Substitutions in a minibinder against calglandulin

A phenylalanine of the target, calglandulin, sat among methionines and other nonpolar residues, with glutamates scattered around the site. The second helix of a 78-residue, three-helix minibinder lay across it.

Target sequence: MAQELSEEQIAEFKEAFLLFDKDGDGAISTKELGTVMRSLGQNPTEAELQEMIAKLDTDGNGTVDFPEFLNLIKRRIKHCDGEEEIRKAFQVFDRDGNGYVSAAELRHIMTKLGEKLTEEEVEEMIKEADVDGDGQVNYEEFLRIMSSK

Starting binder: GEEELRRRLVEIYRSMFDRAREMVNELRNNPDLDDDEVAEGAAILFHVVLFFGRLLRRRARRRLSPEEYERFLRRLSR

Folding the sequences together gives this model.
Amino acid sequence: MAQELSEEQIAEFKEAFLLFDKDGDGAISTKELGTVMRSLGQNPTEAELQEMIAKLDTDGNGTVDFPEFLNLIKRRIKHCDGEEEIRKAFQVFDRDGNGYVSAAELRHIMTKLGEKLTEEEVEEMIKEADVDGDGQVNYEEFLRIMSSK
Amino acid sequence: GEEELRRRLVEIYRSMFDRAREMVNELRNNPDLDDDEVAEGAAILFHVVLFFGRLLRRRARRRLSPEEYERFLRRLSR
């Protein structure tokens, strides 16, 4: 069933959508549609985007709410692997390119995301990904997290 | 107790998400970035947020009772 989405997939689509909802009002600009689609691993052409916008913006207000977005995505979703996007995200954490993410690197990124985690909190988060118990997260562990629910 | 852990995990998630939204707005408003660079940065940021979100969900699932875990999930979706 190509259009059947799990509740987890729907929640992740909503998370991506809401990152572009700058006012927190449940709607995004139609100008942002291509960017949101790319964030979800889709790669629509310009012609496809214009067709989507024409179908979504029936009242001409230049915005899209999540139910409208979700109905469109259910009908058009193309499963891309997303491994390249996942690898790029891992590179954000692994800034020296050694194939591992340390507790210090996780803490640093989380501080940029507005939350100072204690050392204990960071160590506990690493334990959720760190299968071999070495205190770091390698790419295979990172990919496992990103590929599961 | 476990109620305090749930509240902390929700707080971490919400802070992270709100800051990430601000960072997407910063990318949009950066005159030095073209549309492709904005899309790439937003995609990377989304995946960073997704990673942390999944770690928080795993920790909540491991440490909270099923009843508290359901409260955690409901608070994330609102």
């Amino acid at each position: 069933m190509a259009q059947e989405l799990s509740e987890e997939q729907i929640a992740e689509f909503k998370e991506a959508f809401l990152l572009f909802d700058k006012d927190g009002d449940g709607a995004i600009s139609t100008k942002e549609l291509g960017t949101v689609m790319r964030s979800l691993g889709q790669n629509p052409t310009e012609a496809e985007l214009q067709e989507m916008i024409a179908k979504l913006d029936t009242d001409g207000n230049g915005t899209v709410d999540f139910p409208e977005f979700l109905n469109l995505i259910k009908r058009r979703i193309k499963h891309c692997d997303g491994e390249e996007e996942i690898r790029k995200a891992f590179q954000v954490f692994d800034r020296d390119g050694n194939g591992y993410v340390s507790a210090a690197e996780l803490r640093h990124i989380m501080t940029k995301l507005g939350e100072k985690l204690t050392e204990e909190e960071v160590e506990e988060m690493i334990k959720e990904a760190d299968v071999d118990g070495d205190g770091q997260v390698n790419y295979e562990e990172f990919l496992r997290i990103m590929s599961s629910k | 107790g476990e109620e305090e852990l749930r509240r902390r995990l929700v707080e971490i998630y919400r802070s992270m998400f709100d800051r990430a939204r601000e960072m997407v707005n910063e990318l949009r408003n950066n005159p030095d970035l073209d549309d492709d660079e904005v899309a790439e940065g937003a995609a990377i940021l989304f995946h960073v947020v997704l990673f942390f979100g999944r770690l928080l969900r795993r920790r909540a699932r491991r440490r909270l009772s099923p009843e508290e875990y359901e409260r955690f999930l409901r608070r994330l979706s609102r």

Every structure and every effect on binding described here came from computation, not from experiment. Each variant was made from, and compared with, the best binder so far, called the reference.

Adding E40D to the binder was predicted to make little difference to binding. On helix 2, E40 had formed a salt bridge with target K88, whereas the shorter aspartate held no lasting contact. That bridge apparently contributed little, and the starting design remained the reference.

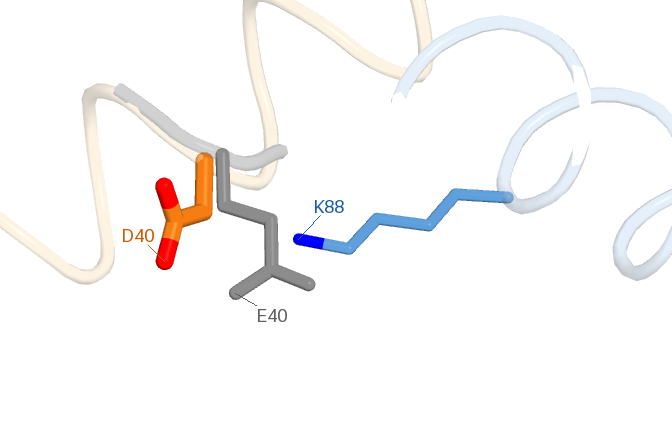
E40D beside target K88, with the old side chain in gray, the new one in orange and the target in blue. Dashes in these pictures mark polar contacts in a single prediction; the discussion ignores those that don't recur across predictions.

Against the reference, I12L left predicted binding about the same. This helix 1 isoleucine rested against target E115 and L117; leucine kept both and also reached M110. The two similarly sized nonpolar residues seemed interchangeable, and isoleucine stayed.

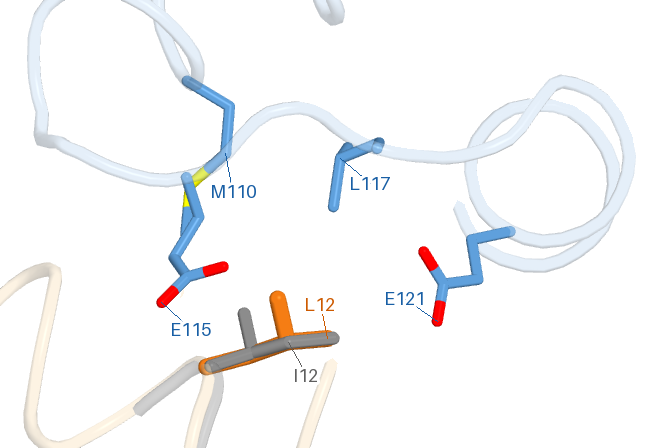
I12L with target M110, E115, L117 and E121.

S15T was flagged as a possible affinity gain. Like serine, threonine at this helix 1 position hydrogen-bonded to target E115, but it also lay against G114. Its extra methyl group probably added packing without sacrificing the hydroxyl. This variant became the reference.

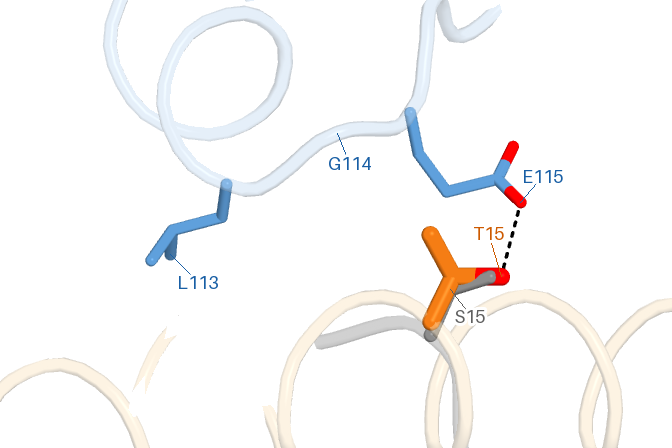
S15T with target L113, G114 and E115.

Once M16R was in the sequence, computed affinity was lower. Methionine on helix 1 had nestled against target M110 and L113, and arginine gave up both for a salt bridge with target E15. In this setting, the charge pair seemingly did not repay the lost nonpolar packing. The reference was unchanged.

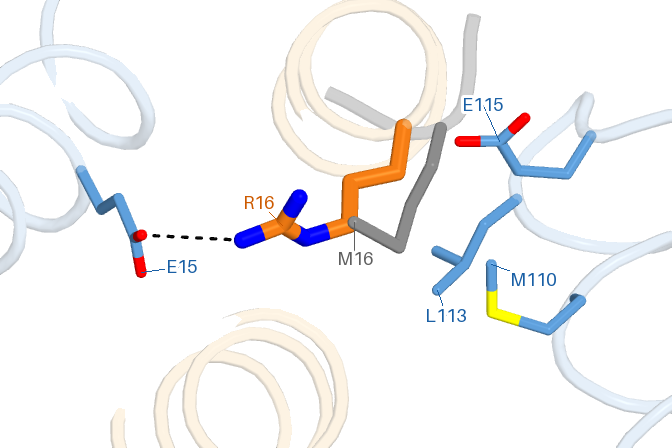
M16R with target E15, M110, L113 and E115.

Per the model, binding after R28E+E40V+R61W moved sharply downward. Binder R28, on helix 1, lost its salt bridge to target E32 and its hydrogen bond to the F20 backbone. On helix 2, valine could not pair with target K88, and tryptophan exchanged a bridge to target E8 for contact with E15. Since E40D had shed the K88 bridge harmlessly, suspicion fell more on the other substitutions, but none was isolated, and none was kept.

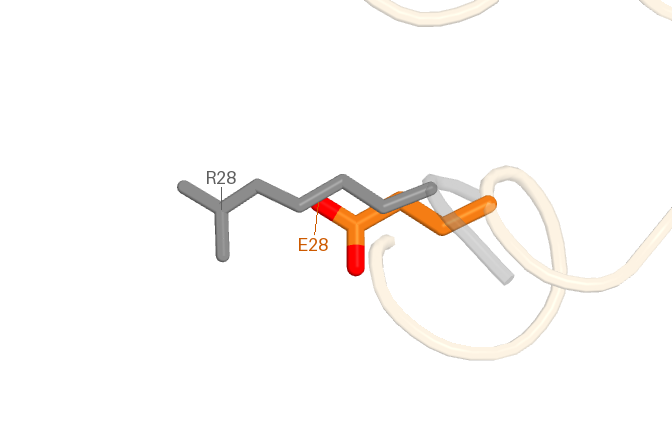
R28E, with the old binder laid onto the new pose and no target residue near enough to draw.

Adding H47Q was expected to leave binding much as it was. The helix 2 histidine touched target S39, E85 and M146; glutamine, also polar and of similar reach, swapped S39 for A89. This looked like an even trade, and histidine was retained.

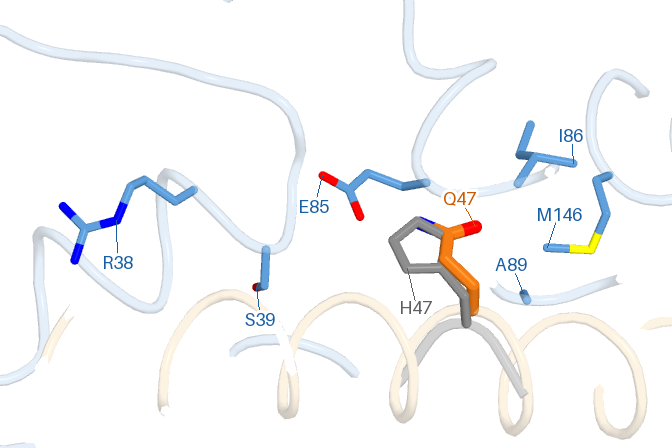
H47Q with target S39, E85, A89, M146 and their neighbors.

Compared with the reference, R54I was predicted to give an essentially unchanged binder. This helix 2 arginine bridged to target E12 and hydrogen-bonded to the backbone of I145, M146 and S148. Isoleucine kept only the packing against I145 and M146. Polar groups must shed water to pair up, which may explain why so well connected a residue offered little net benefit. R54 stayed.

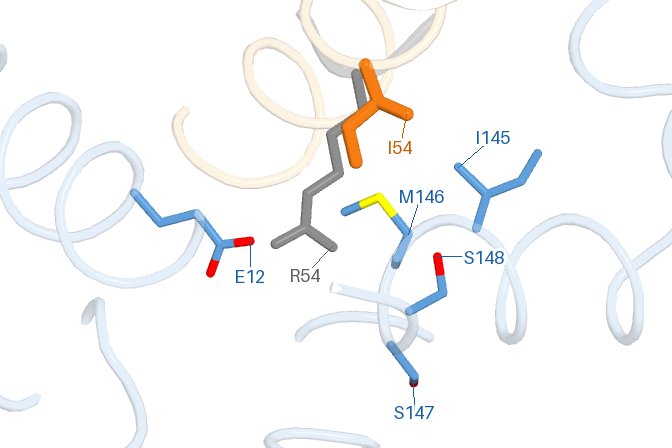
R54I with target E12 and I145 through S148.

R59I registered as a predicted gain in affinity. Isoleucine, late in helix 2, surrendered a salt bridge to target E124 but still lay against E124 and E128, and added M125. Meanwhile, binder R62 picked up a bridge to E124. The likely benefit was new nonpolar contact while a neighbor took over the charge pairing. I59 was carried forward.

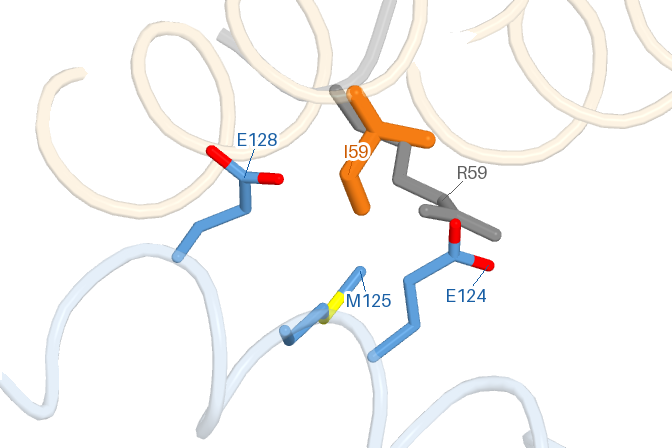
R59I with target E124, M125 and E128.

With A43I in the sequence, modelled affinity was higher. The small helix 2 alanine had reached only target S39, whereas isoleucine spanned T35, R38, S39 and E85. It probably filled spare room, since even polar residues offer carbon atoms to pack against. This became the reference.

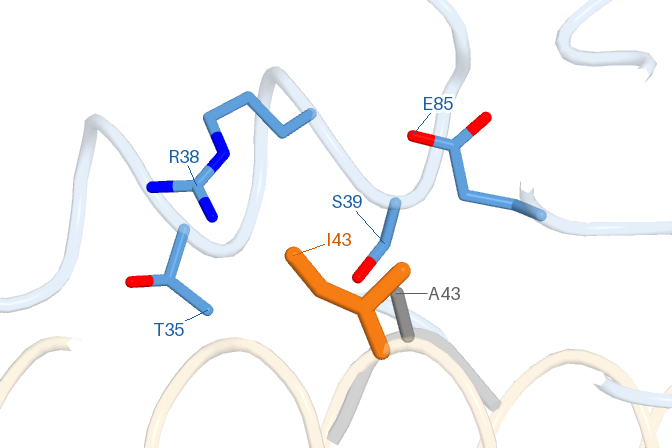
A43I with target T35, R38, S39 and E85.

In the model, binding after E11Q moved neither up nor down appreciably. On helix 1, E11 sat near the like charge of target E115, which neutral glutamine only grazed. Any repulsion was presumably mild, and the substitution was not kept.

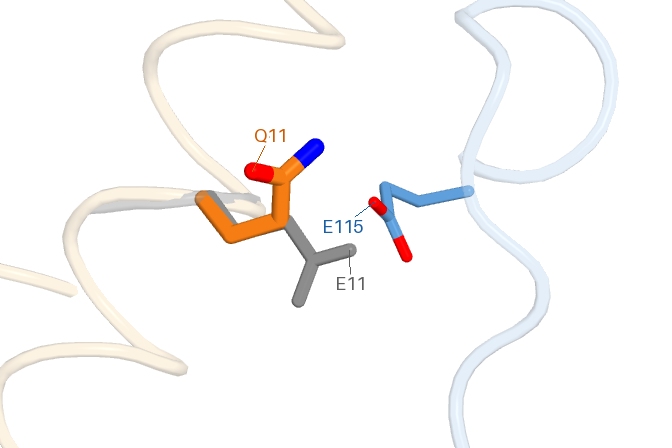
E11Q beside target E115.

Adding M16Y+V24I+Y69H was predicted to make binding far weaker. Tyrosine 16 kept methionine's partners and gained hydrogen bonds to the target backbone at M110 and E115. Farther along helix 1, isoleucine 24 lost target F20, while on helix 3, histidine 69 lost a faint touch with target E8. The bulky tyrosine may have disturbed its neighbors, as binder I12 and T15 also lost contacts, but the blame could not be divided. The reference stood.

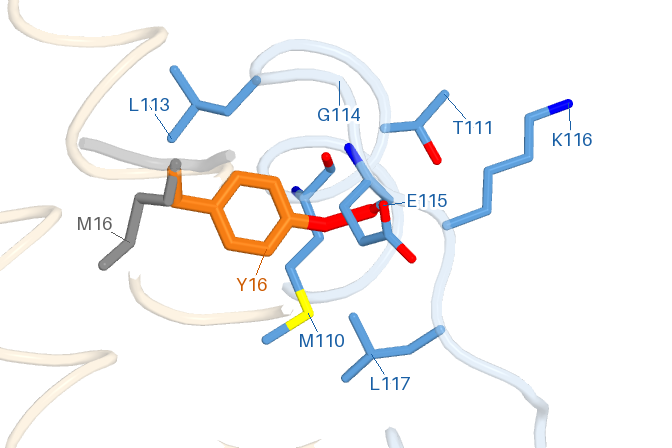
M16Y with target M110, L113, E115, L117 and their neighbors.

Against the reference, I12R was predicted to give a much poorer binder. Arginine lost target M110 and formed salt bridges with E115 and E121, while binder R8 lost its bridges to those same glutamates. The newcomer thus appeared merely to take a neighbor's partners, while placing a charge beside nonpolar target L117. Isoleucine stayed.

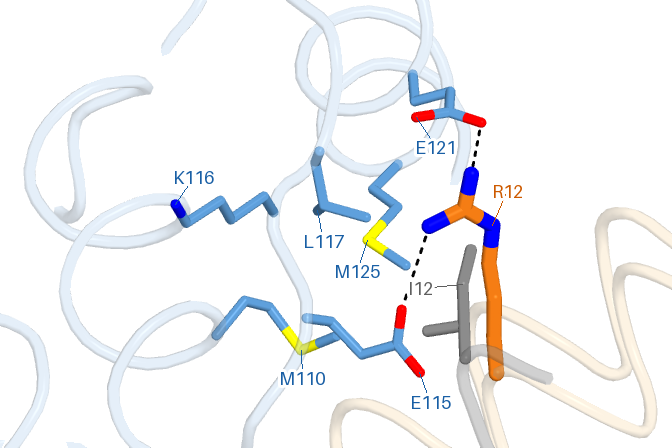
I12R with target M110, E115, L117, E121 and their neighbors.

F51H was flagged for a large predicted loss of affinity. This helix 2 phenylalanine sat in a pocket of target F93, F142, I145 and M146. Histidine kept only F142 and picked up I86. Being smaller and polar, it probably filled the pocket poorly and cost more to bury. It was not adopted.

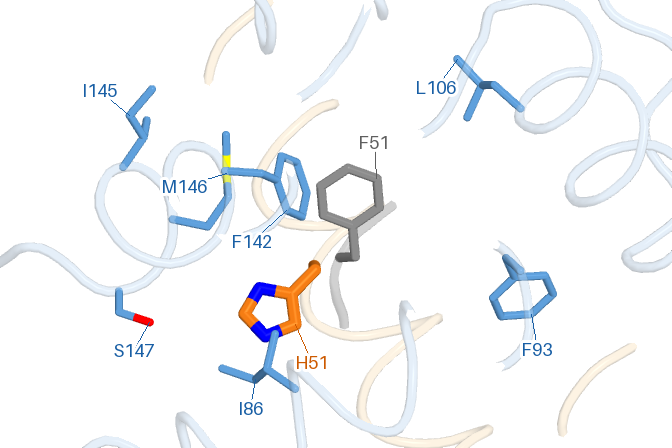
F51H with target I86, F93, F142, I145, M146 and their neighbors.

Once L73M+L76I+S77N was in place, computed affinity was about unchanged. None of these helix 3 positions had held a consistent target contact. Methionine now met target E7 and E8, and asparagine touched target A11 and made a backbone hydrogen bond to K14, while position 76 stayed unengaged. The wider footprint brought no clear gain, so the reference remained.

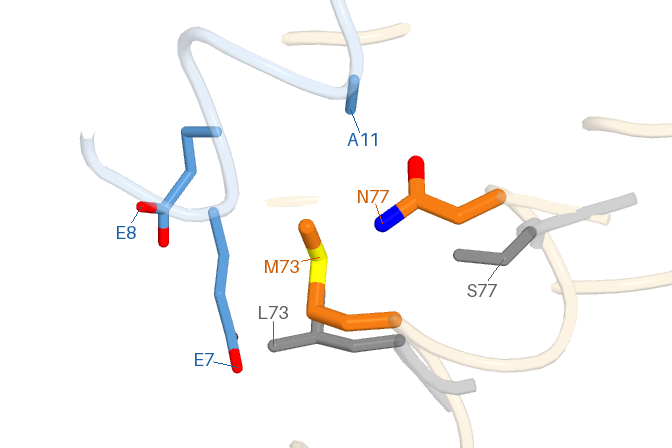
S77N and L73M with target E7, E8 and A11.

Per the model, binding after I12A+M16R+L50F fell steeply. Alanine lost target M110 and L117; arginine lost M110, kept L113 and bridged to target E15. On helix 2, phenylalanine kept leucine's partners, target E12 and M146. Thinner nonpolar packing along helix 1 was a plausible cause, although the shares were unknown. Nothing was carried forward.

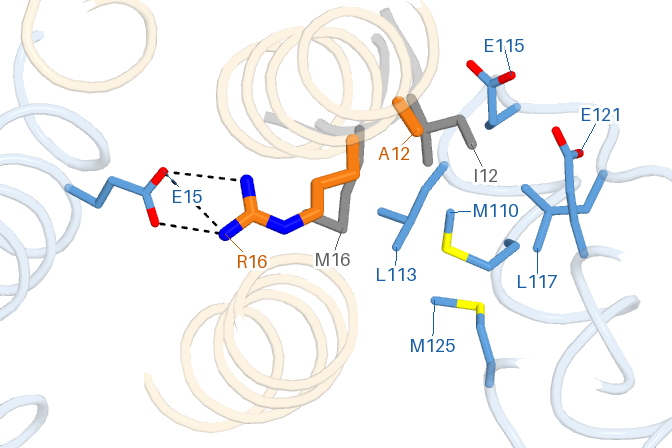
I12A and M16R with target E15, M110, L113, L117 and their neighbors.

Adding L50R was expected to make no real difference to binding. Arginine preserved the contacts with target E12 and M146, adding a salt bridge to the former and a hydrogen bond to the latter's backbone. Binder R58, however, came near the like charge of target R144. Gains and costs may have cancelled, and leucine stayed.

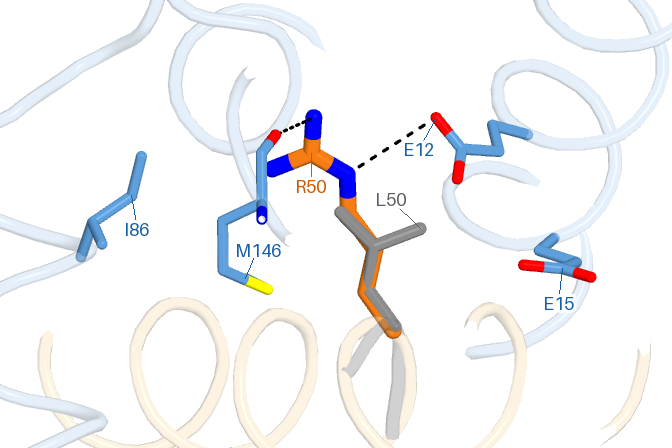
L50R with target E12, E15, I86 and M146.

Against the reference, M16R+F52L+S77N was predicted to give a better binder. Arginine bridged to target E15 while still touching L113. Leucine 52, on helix 2, held target F93, L106, M110 and M125 but released I109 and L113. Asparagine lay against target A11 and made hydrogen bonds involving backbone atoms with E7 and K14. M16R alone had scored worse, and S77N had been part of a neutral variant. Perhaps the smaller leucine made room for arginine near target L113, but F52L was never tried alone, and the contacts did not settle the cause. All three were kept.

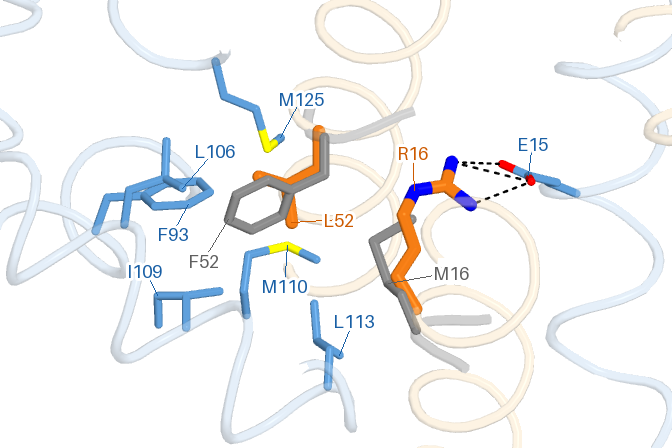
F52L and M16R with target E15, F93, L106, I109, M110, L113 and M125.

That variant was the best overall. It carried S15T+M16R+A43I+F52L+R59I+S77N and was predicted to bind far better than the start, with a confidently modelled interface.

Final binder: GEEELRRRLVEIYRTRFDRAREMVNELRNNPDLDDDEVAEGAIILFHVVLFLGRLLRRIARRRLSPEEYERFLRRLNR

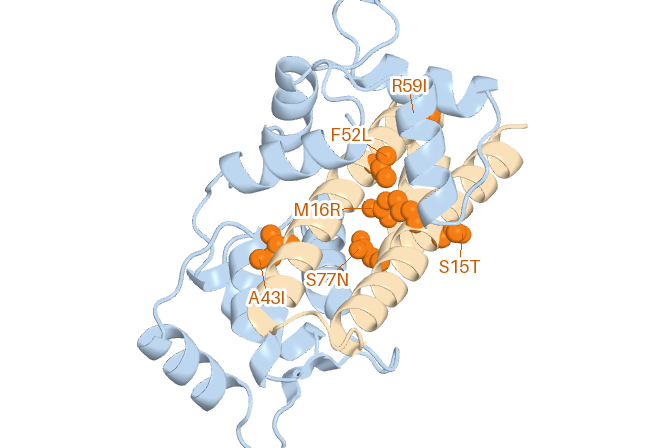
The final complex, with the target in pale blue, the binder in pale orange and side chains that differ from the start as orange spheres.

The predictions favored a nonpolar face on binder helix 2: phenylalanine at 51 in the pocket around target F93, a hydrophobic residue at 52, and isoleucines at 43 and 59 reaching target S39 and M125, respectively. On helix 1, they favored isoleucine or leucine at 12 and threonine at 15. Position 16 depended on context, with arginine favored only alongside F52L and S77N. Binder arginines complemented the surrounding target glutamates, although the salt bridges from positions 40 and 54 were each dispensable. The changes to avoid, by these predictions, were a polar ring at 51, arginine at 12 and, less certainly, thinning the packing of helix 1, crowding position 16 or removing several salt bridges at once.